Mutations in an antibody Fv against a thioredoxin family protein

The target is a thioredoxin family protein from Bacteroidota, possibly a single domain of it, with the sequence: MKKTVYILMLLFFTGISLKAQSNIAPLADKAALETAVKNNEKAVVICAAEWCEYCKAFLPKVEKIISDHENVKFFRINYDENVGLFQAEGIEATPTVKLYKNGLKTNEMVIIETAPLQEKLRDF

The starting Fv, numbered sequentially along each chain, is: VH: EVQLVQSGAEVKKPGESLKISCKGSGYDFTFHPLGWVRQMPGEGLEWLGIIYPSNSKAKYSPSFQGQVTISVDKSINTAYLHWSSLKASDTAMYFCARKLPLNPYVPSLLHYFDPWGQGTLVTVSS VL: EIQMTQSPSTLSASVGDRVTITCRASQSISNYLAWYQQKPGKAPKLLIYKASNLQSGVPSRFSASGSGTEFTLTISGLQPDDFATYYCQQALNLPLAFGQGTKVEIK

In silico complex, binder last:
Amino acid sequence: MKKTVYILMLLFFTGISLKAQSNIAPLADKAALETAVKNNEKAVVICAAEWCEYCKAFLPKVEKIISDHENVKFFRINYDENVGLFQAEGIEATPTVKLYKNGLKTNEMVIIETAPLQEKLRDF
Amino acid sequence: EVQLVQSGAEVKKPGESLKISCKGSGYDFTFHPLGWVRQMPGEGLEWLGIIYPSNSKAKYSPSFQGQVTISVDKSINTAYLHWSSLKASDTAMYFCARKLPLNPYVPSLLHYFDPWGQGTLVTVSS
Amino acid sequence: EIQMTQSPSTLSASVGDRVTITCRASQSISNYLAWYQQKPGKAPKLLIYKASNLQSGVPSRFSASGSGTEFTLTISGLQPDDFATYYCQQALNLPLAFGQGTKVEIK
């Protein structure tokens, strides 16, 4: 059973009205990013912005492929709350997808379609 | 071709309201933020703020916060600069400018501007 | 807030000259700097982005370099069309800031 199903079931038992949730977990800040990439052998981090129309179109496409990569954890981080982090990381555009293996960044790409990401994940 | 066409010159008195416009064409308006820049007579360029059409939110220079309102009507690809009460010190040329994208369909996080509108001269005098 | 300082304020030159304009940032902006050209009565035109990249359609006699806090714009072989005012602009952080401008005049 996917993690999303367990999360939805857990929220239901707390009396919260459940709606479809994203399998791409939000990261609030640098500390959350560091924890996420440290605690997961393989992580994908999508650097996005709320005003980015391509990000709005891209994130649903990523949601559709998550189940094909069960050993990979997917995250997103928002530019508008993390301007300093994006600058320190040299991120100049959104969406930017970063791959981490064992806490170390292995790839970075600016993409709006999932095919390049899936290609990299094939041998990840 | 990407174009920004601004509304015509305005002559106003102190205390009057004014809304000037900047209409974008030749690109997907909602994908590209628009900046507003002021140039007082014989002076340099001053950044006023930027509007993000995707979420209709603006960010302002601290020097202009509360003095102007930047807005957008996405249905007609138009951004606005609005004064509720003009001052003589608002006399200037006002430009809109599109934030340069990284490539034809991916916005940049860096703030470069191309193209610029032709400018709107606002004259406020008693 | 990042402040931008240009020098000189005015520069007199002849056709064919090599001219250099300097821009300083009050703190490091990496290479996130733009140069604009403005002729009287006209809108600014983007010349250089990311400190050294020529915008499409800009003549190759324009070049620029720098990083951190110090940046230069160079025109090699000045042409009549180049007599204008030039502005640098930091492109890293809001609020944005322009230099005060450098007017290049015919000698």
């Amino acid at each position: 059973m996917k993690k999303t199903v367990y999360i939805l079931m857990l929220l239901f038992f707390t009396g919260i009205s459940l709606k479809a949730q994203s399998n791409i977990a939000p990261l609030a800040d640098k500390a959350a990013l560091e924890t996420a990439v440290k605690n997961n052998e393989k992580a994908v981090v999508i650097c996005a912005a709320e005003w980015c129309e391509y990000c709005k179109a891209f994130l649903p496409k990523v949601e559709k492929i998550i189940s094909d990569h069960e050993n990979v954890k997917f995250f997103r981080i928002n530019y508008d709350e993390n301007v300093g982090l994006f600058q320190a990381e040299g991120i100049e555009a959104t969406p930017t997808v970063k791959l981490y293996k064992n806490g170390l960044k292995t790839n970075e790409m600016v993409i709006i379609e999932t095919a390049p990401l899936q290609e990299k994940l094939r041998d990840f | 071709e990407v174009q920004l066409v601004q509304s015509g010159a305005e002559v106003k008195k102190p205390g009057e309201s004014l809304k000037i416009s900047c209409k974008g064409s030749g690109y997907d308006f909602t994908f590209h933020p628009l900046g507003w820049v002021r140039q007082m007579p014989g002076e340099g360029l001053e950044w006023l703020g930027i509007i993000y059409p995707s979420n209709s939110k603006a960010k302002y220079s601290p020097s202009f916060q509360g003095q102007v309102t930047i807005s957008v009507d996405k249905s007609i690809n138009t951004a606005y600069l609005h004064w509720s009460s003009l001052k003589a010190s608002d006399t200037a040329m006002y430009f809109c400018a599109r934030k340069l994208p990284l490539n034809p369909y991916v916005p940049s996080l860096l703030h470069y501007f191309d193209p610029w509108g032709q400018g709107t001269l606002v004259t406020v005098s008693s | 807030e990042i402040q931008m300082t240009q020098s000189p304020s005015t520069l007199s030159a002849s056709v064919g000259d090599r001219v250099t304009i300097t821009c300083r940032a009050s703190q490091s902006i990496s290479n996130y700097l733009a140069w604009y050209q403005q002729k009287p009565g006209k809108a600014p035109k983007l010349l250089i982005y990311k400190a050294s990249n020529l915008q499409s359609g800009v003549p190759s006699r324009f070049s620029a370099s720098g990083s951190g806090t110090e940046f230069t714009l160079t025109i090699s072989g000045l042409q009549p069309d180049d007599f204008a005012t030039y502005y640098c602009q930091q492109a890293l952080n809001l609020p944005l800031a322009f230099g005060q401008g450098t007017k290049v005049e015919i000698k």

All structures and binding outcomes here come from computed predictions, not measurements.

The first mutant is heavy-chain Tyr105Gln + Pro107Arg + Ser108Phe, in CDR-H3. Tyr105 lies against target Tyr54 and hydrogen-bonds to it through its own backbone, Pro107 rests on target Trp51 and Tyr54, and Ser108 hydrogen-bonds to the backbone of target Glu92. With these mutations, predicted affinity falls. The complex can no longer be modelled reliably. Two bulky replacements may crowd the loop, but no single mutation can be blamed. The starting Fv remains the template, the best design so far, on which each mutant is built.

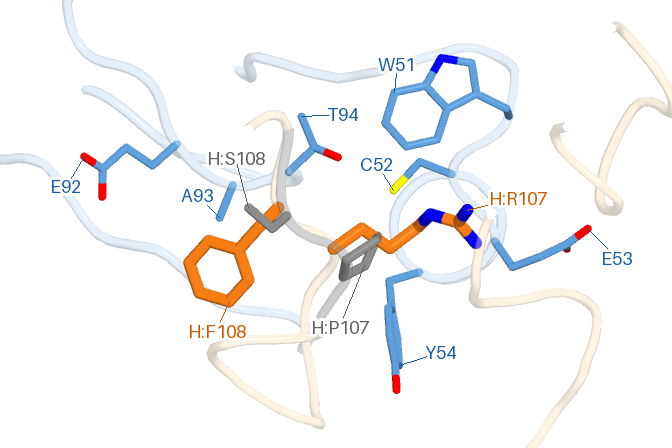
Heavy-chain Pro107Arg and Ser108Phe near target Trp51, Tyr54 and Glu92, with old side chains gray, new ones orange and target residues blue. In every panel, a dashed line is a polar contact in that particular model; only those that persist from model to model count as bonds in the text.

The next mutant combines heavy-chain Asp28Lys with light-chain Ser30Asn + Asn93Gln. The first two positions, in CDR-H1 and CDR-L1, make no steady contact, while Asn93 in CDR-L3 hydrogen-bonds to target Gln87. The expectation is that the combination strengthens binding. Lys28 and Asn30 still find no lasting partner, and Gln93 only grazes Gln87. Heavy-chain Lys57 gains a salt bridge to target Glu50, while heavy-chain Lys59 loses one to target Asp80. These contacts do not clearly explain the gain. All three mutations enter the template.

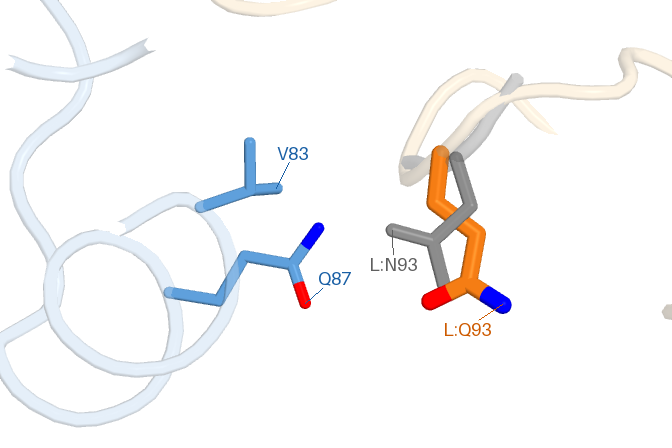
Light-chain Asn93Gln with target Val83 and Gln87.

Light-chain Leu92Ser changes a CDR-L3 residue whose side chain lies against target Gln87, in a helix, and whose backbone hydrogen-bonds to it. The mutation is predicted to be affinity-reducing. Serine keeps the backbone bond but loses the packing, and light-chain Tyr32 stops packing against target Glu92. A new backbone bond from heavy-chain Ser54 to target Lys56 evidently does not compensate. Serine is probably too small to cover Gln87, and the template keeps leucine.

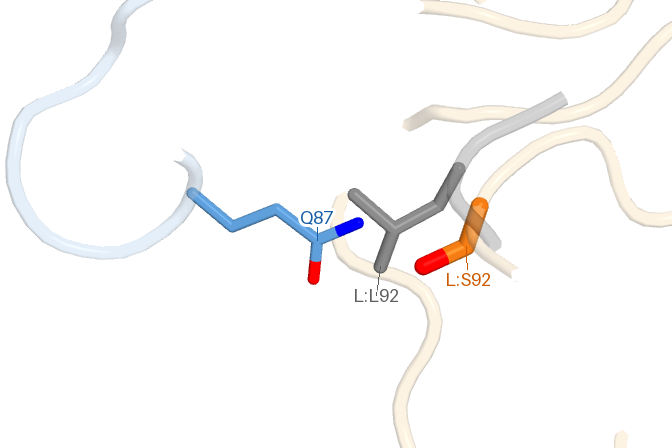
Light-chain Leu92Ser beside target Gln87.

Heavy-chain Phe31His + Pro33Arg is paired with light-chain Gln93Asn. In CDR-H1, Phe31 covers target Glu53 and Tyr54, and Pro33 brushes target Trp51; Gln93 lightly touches target Gln87. If tested, this mutant is expected to come out far behind the template. No dependable binding arrangement emerges. A long, charged arginine beside Trp51 and a more polar ring at position 31 are both plausible causes, though neither is isolated. The template is unchanged.

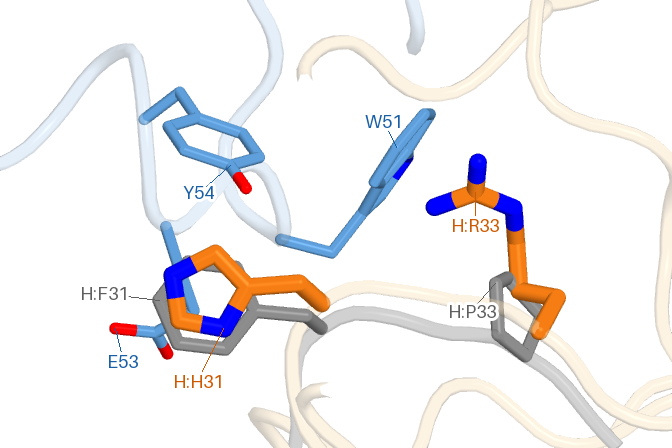
Heavy-chain Phe31His and Pro33Arg with target Trp51, Glu53 and Tyr54.

Heavy-chain Ser54Lys alters CDR-H2, where the serine sits against target Trp51 and Glu53 and hydrogen-bonds to the Trp51 backbone, Glu53 and Lys56. In this variant, the predicted bond with the target is much weaker than in the template. The model gives no trustworthy placement of the complex. Although lysine could in principle pair with Glu53, it probably cannot fit where the small hydroxyl makes its bonds, and it would bring positive charge near Lys56. Serine stays.

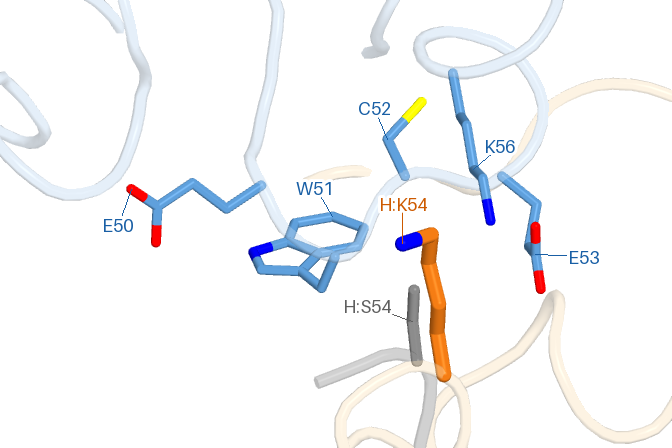
Heavy-chain Ser54Lys with target Glu50, Trp51, Glu53 and Lys56.

Heavy-chain Pro107Ala replaces the CDR-H3 proline that rests on target Trp51 and Tyr54. It yields a binder predicted to grip the target far more firmly than the template does. Ala107 nestles against Trp51 and Cys52 and forms a backbone-to-backbone hydrogen bond with target Thr94. Unlike proline, alanine has a backbone NH to donate, and this, with its small size, probably lets the loop settle closer. Nearby, heavy-chain Thr30 gains a hydrogen bond to target Glu53, the heavy-chain Pro104 backbone bonds to Tyr54, and heavy-chain Val106 reaches target Ala93, although heavy-chain Tyr105 loosens from Tyr54. Ala107 is carried forward.

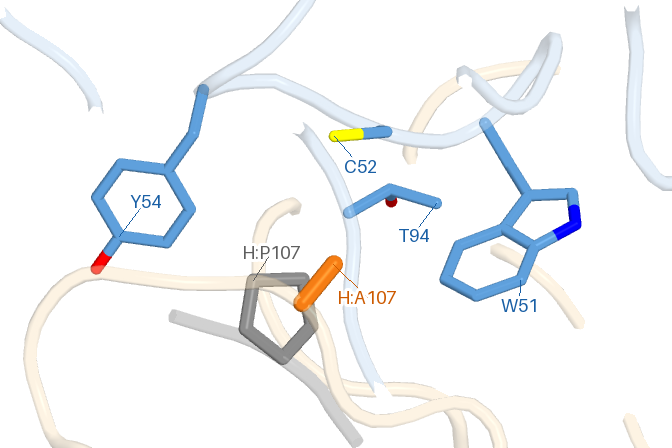
Heavy-chain Pro107Ala with target Trp51, Cys52, Tyr54 and Thr94.

Heavy-chain Phe31Tyr + Ala107Met is combined with light-chain Leu92Thr. Phe31 contacts target Glu53 and Tyr54, Ala107 contacts target Trp51, Cys52 and Thr94, and Leu92 lies on target Gln87. When the binder is modified in this way, its predicted affinity falls sharply. Tyr31 keeps the same partners, Met107 adds Tyr54, and Thr92 trades packing for another hydrogen bond to Gln87. The bond from heavy-chain Thr30 to Glu53 disappears, while heavy-chain Lys59 and light-chain Gln93 regain polar contacts. The contacts alone do not explain so large a drop, though crowding at position 107 may contribute. None of the three is kept.

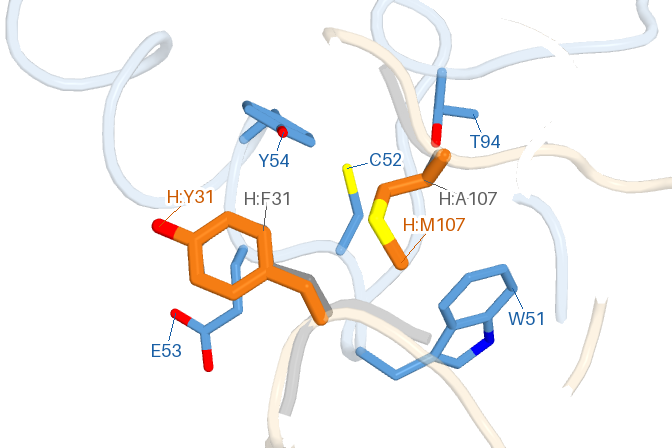
Heavy-chain Ala107Met and Phe31Tyr with target Trp51, Cys52, Glu53, Tyr54 and Thr94.

Light-chain Leu92His returns to the leucine that packs against target Gln87 and bonds to it through the backbone. The expectation is that binding is essentially unchanged. Histidine preserves both interactions, although heavy-chain Leu109 loses touch with target Phe86. Set beside the serine result, this suggests that position 92 needs enough bulk to cover Gln87 but need not be strictly hydrophobic. With no clear gain, leucine remains.

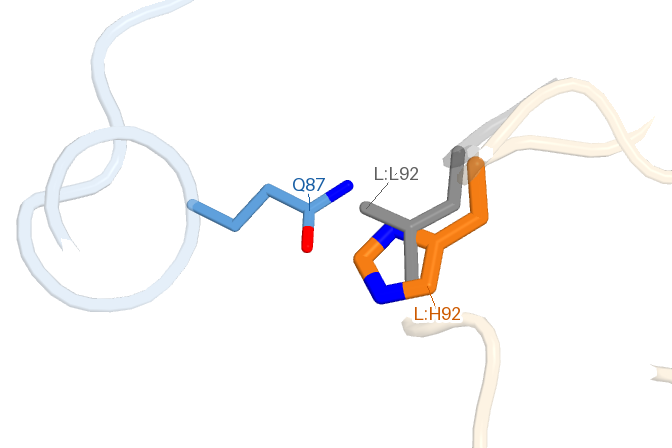
Light-chain Leu92His beside target Gln87.

Heavy-chain Ala107Ile enlarges the residue that sits on target Trp51 and Cys52 and shares a backbone hydrogen bond with target Thr94. The predicted effect is affinity-reducing. Isoleucine retains all of these contacts and adds Tyr54, and heavy-chain Lys59 again pairs with target Asp80. More contact is therefore not necessarily a better fit: the branched side chain may strain the loop in a space that suits a methyl group. The template keeps alanine.

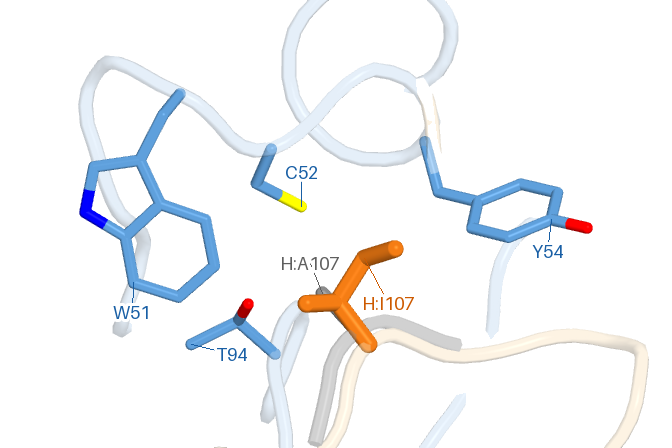
Heavy-chain Ala107Ile with target Trp51, Cys52, Tyr54 and Thr94.

Heavy-chain Asn103Gln + Tyr105Lys + Val106Ser changes three CDR-H3 residues. Asn103 has no steady partner, Tyr105 only skims target Tyr54 and Ile112, and Val106 lies against target Ala93 and Val110. If tested, this mutant should come out ahead of the template, according to the prediction. Gln103 now reaches Val110, and Lys105 packs against Tyr54 and Ile112. Ser106 makes only glancing contacts, and the backbone bond from heavy-chain Pro104 to Tyr54 is lost. The flexible methylene chains of glutamine and lysine may follow this surface better while leaving their polar tips in water, but the credit cannot be divided. All three join the template.

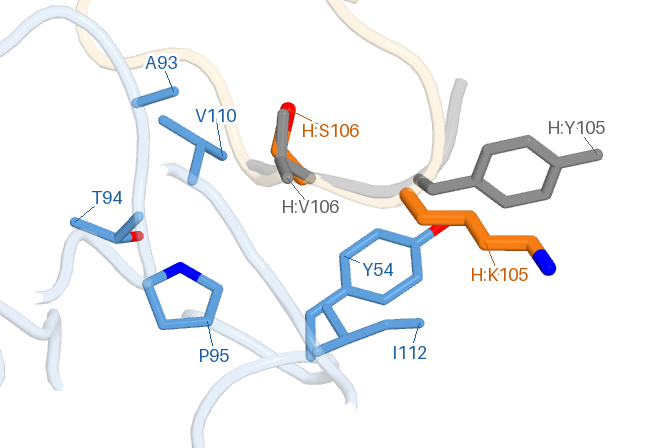
Heavy-chain Val106Ser and Tyr105Lys with target Tyr54, Ala93, Thr94, Val110 and Ile112.

Heavy-chain Ser108Thr is combined with light-chain Lys50Gly + Leu92Ala. Ser108 now only brushes target Trp51, Glu92 and Ala93, Lys50 in CDR-L2 forms a salt bridge with target Glu92, and Leu92 covers target Gln87. In this variant, the modelled bond with the target is weaker than in the template. Thr108 remains marginal, Gly50 loses the salt bridge, and Ala92 keeps only its backbone bond. Heavy-chain Gln103 and Lys105 also slip off target Val110 and Tyr54, respectively, while light-chain Tyr32 and heavy-chain Lys59 each gain a contact. The two light-chain truncations are likely contributors, and the template stands.

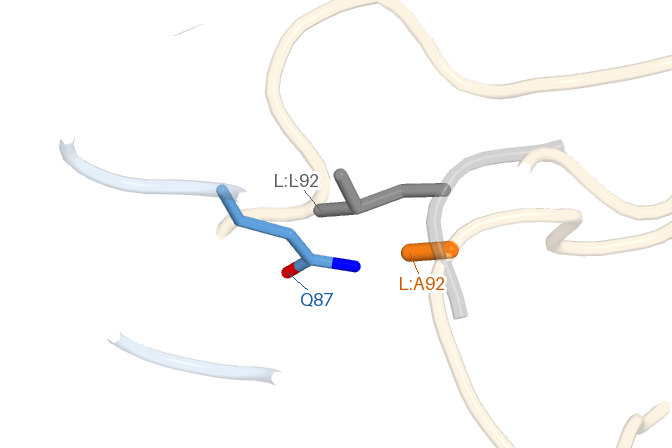
Light-chain Leu92Ala beside target Gln87.

Heavy-chain Ser108Arg acts alone on the serine lying loosely by target Trp51, Glu92 and Ala93. It yields a binder predicted to hold the target less firmly than the template does. Arginine forms no salt bridge with Glu92 and merely grazes it and Trp51. Heavy-chain Leu102 gains contact with Ala93, but heavy-chain Gln103 leaves target Val110. The large side chain probably shifts the loop without earning an interaction of its own, and it is not kept.

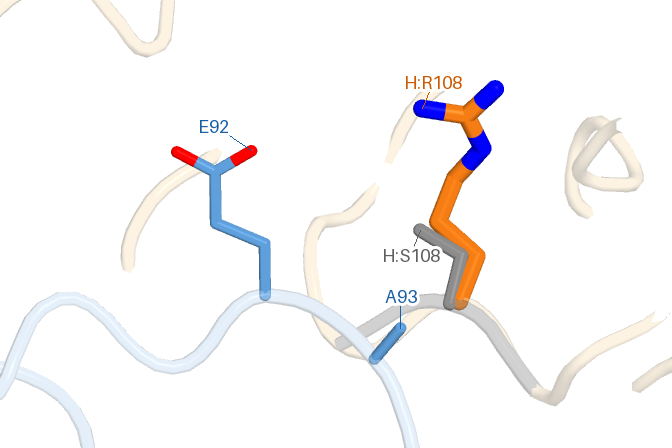
Heavy-chain Ser108Arg with target Glu92 and Ala93.

Heavy-chain Leu109Ser changes the CDR-H3 residue enclosed by target Trp51, Tyr79, Phe86 and the loop from Ile91 to Thr94, with a backbone-to-backbone hydrogen bond to Glu92. With this mutation, predicted affinity falls steeply. Serine keeps that bond and adds others to the backbones of Ile91 and Glu92, but packs only against Tyr79 and Glu92. Heavy-chain Pro33 also loses contact with Trp51. New hydrogen bonds apparently cannot make up for vacating a largely hydrophobic pocket, so leucine is retained.

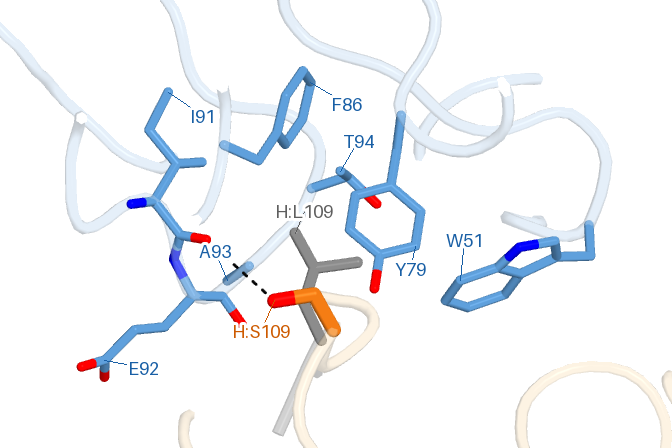
Heavy-chain Leu109Ser with target Trp51, Tyr79, Phe86 and Ile91 to Thr94.

Heavy-chain Tyr52Met + Ser54Ile is paired with light-chain Lys50Leu. Tyr52 in CDR-H2 leans on target Trp51, Ser54 hydrogen-bonds to target Trp51, Glu53 and Lys56, and Lys50 pairs with target Glu92. The expectation is that this set greatly weakens binding. Met52 still touches Trp51, and Ile54 touches Trp51 and Glu53, but the serine's hydrogen bonds are gone and Leu50 has no steady partner. Removing polar partners from charged target residues is the likely cost, although the shares are unknown. The template is unchanged.

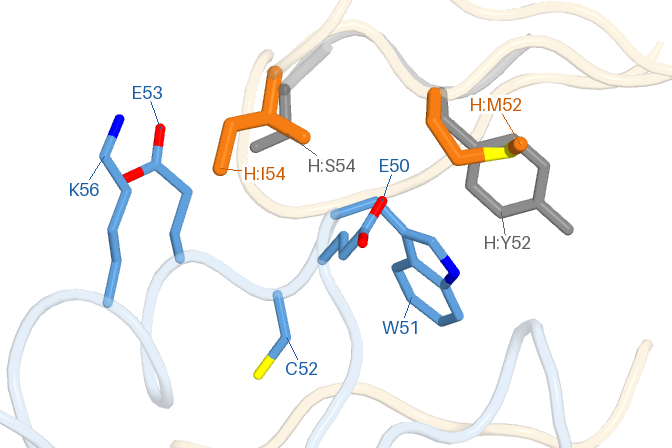
Heavy-chain Ser54Ile and Tyr52Met with target Glu50, Trp51, Glu53 and Lys56.

Heavy-chain Leu110Gly removes a CDR-H3 side chain that lies against target Glu92. The mutation is predicted to be strongly affinity-reducing. Glycine scarcely reaches Glu92, and the losses spread: light-chain Tyr32 gives up its hydrogen bond to Glu92, heavy-chain Leu109 leaves target Phe86, and heavy-chain Gln103 leaves target Val110. Leu110 probably braces the loop and its neighbours, which flexible glycine cannot do. Leucine stays.

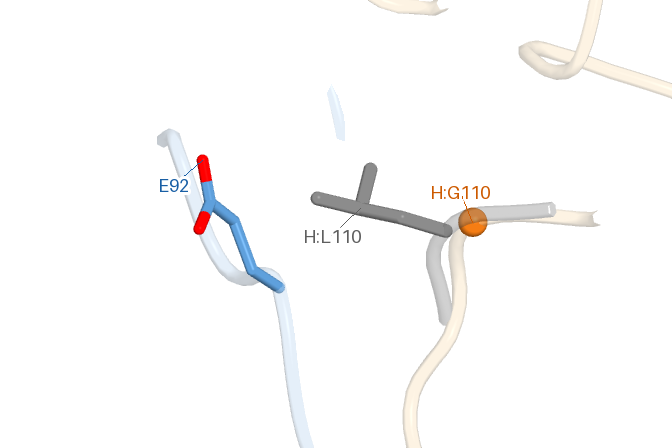
Heavy-chain Leu110Gly beside target Glu92.

Heavy-chain Leu109Arg revisits the leucine in the pocket formed by target Trp51, Tyr79, Phe86 and Ile91 to Thr94. If tested, this mutant is expected to finish far behind the template. Arginine keeps the backbone bond with Glu92, contacts Tyr79, Phe86, Gln87, Ile91 and Glu92, and hydrogen-bonds to the Ile91 backbone. Like serine, however, it abandons Trp51, Ala93 and Thr94, and heavy-chain Pro33 again parts from Trp51. Both results suggest that the pocket needs nonpolar filling, and arginine is not adopted.

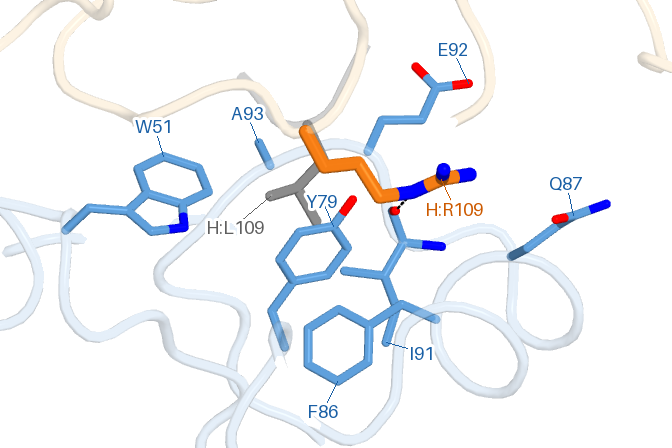
Heavy-chain Leu109Arg with target Trp51, Tyr79, Phe86, Gln87 and Ile91 to Ala93.

The best design overall carries heavy-chain Asp28Lys + Asn103Gln + Tyr105Lys + Val106Ser + Pro107Ala and light-chain Ser30Asn + Asn93Gln. Its interface is modelled with confidence, and it is predicted to bind far better than the starting Fv. Its sequence is: VH: EVQLVQSGAEVKKPGESLKISCKGSGYKFTFHPLGWVRQMPGEGLEWLGIIYPSNSKAKYSPSFQGQVTISVDKSINTAYLHWSSLKASDTAMYFCARKLPLQPKSASLLHYFDPWGQGTLVTVSS VL: EIQMTQSPSTLSASVGDRVTITCRASQSINNYLAWYQQKPGKAPKLLIYKASNLQSGVPSRFSASGSGTEFTLTISGLQPDDFATYYCQQALQLPLAFGQGTKVEIK

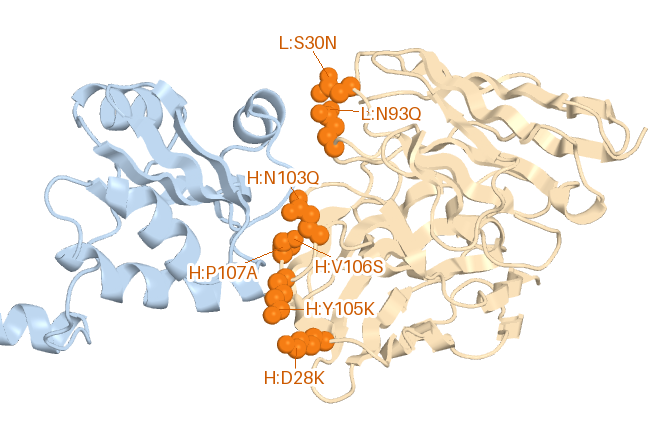
The final complex, with the target pale blue, the binder pale orange and side chains that differ from the start as orange spheres.

For this target, the predictions favor a binder anchored by heavy-chain Leu109 in the pocket beside target Trp51, Tyr79 and Phe86, supported by heavy-chain Leu110. Heavy-chain position 107 does best with alanine, which is small and allows a backbone bond to target Thr94, and heavy-chain position 54 with serine, which bonds to target Trp51, Glu53 and Lys56. Light-chain position 92 needs leucine or histidine bulk over target Gln87. The favored design also keeps heavy-chain Phe31 and Tyr52 against target Tyr54 and Trp51, and light-chain Tyr32 and Lys50 around target Glu92. It extends heavy-chain Gln103 and Lys105 toward target Val110 and Ile112, though these were only tried as part of a set.

The predictions disfavor polar or charged residues at heavy-chain position 109, glycine at 110, and larger side chains at 54, 107 or 108. Added contacts offer no assurance of stronger predicted binding when they come at the expense of pocket packing or the fit of CDR-H3.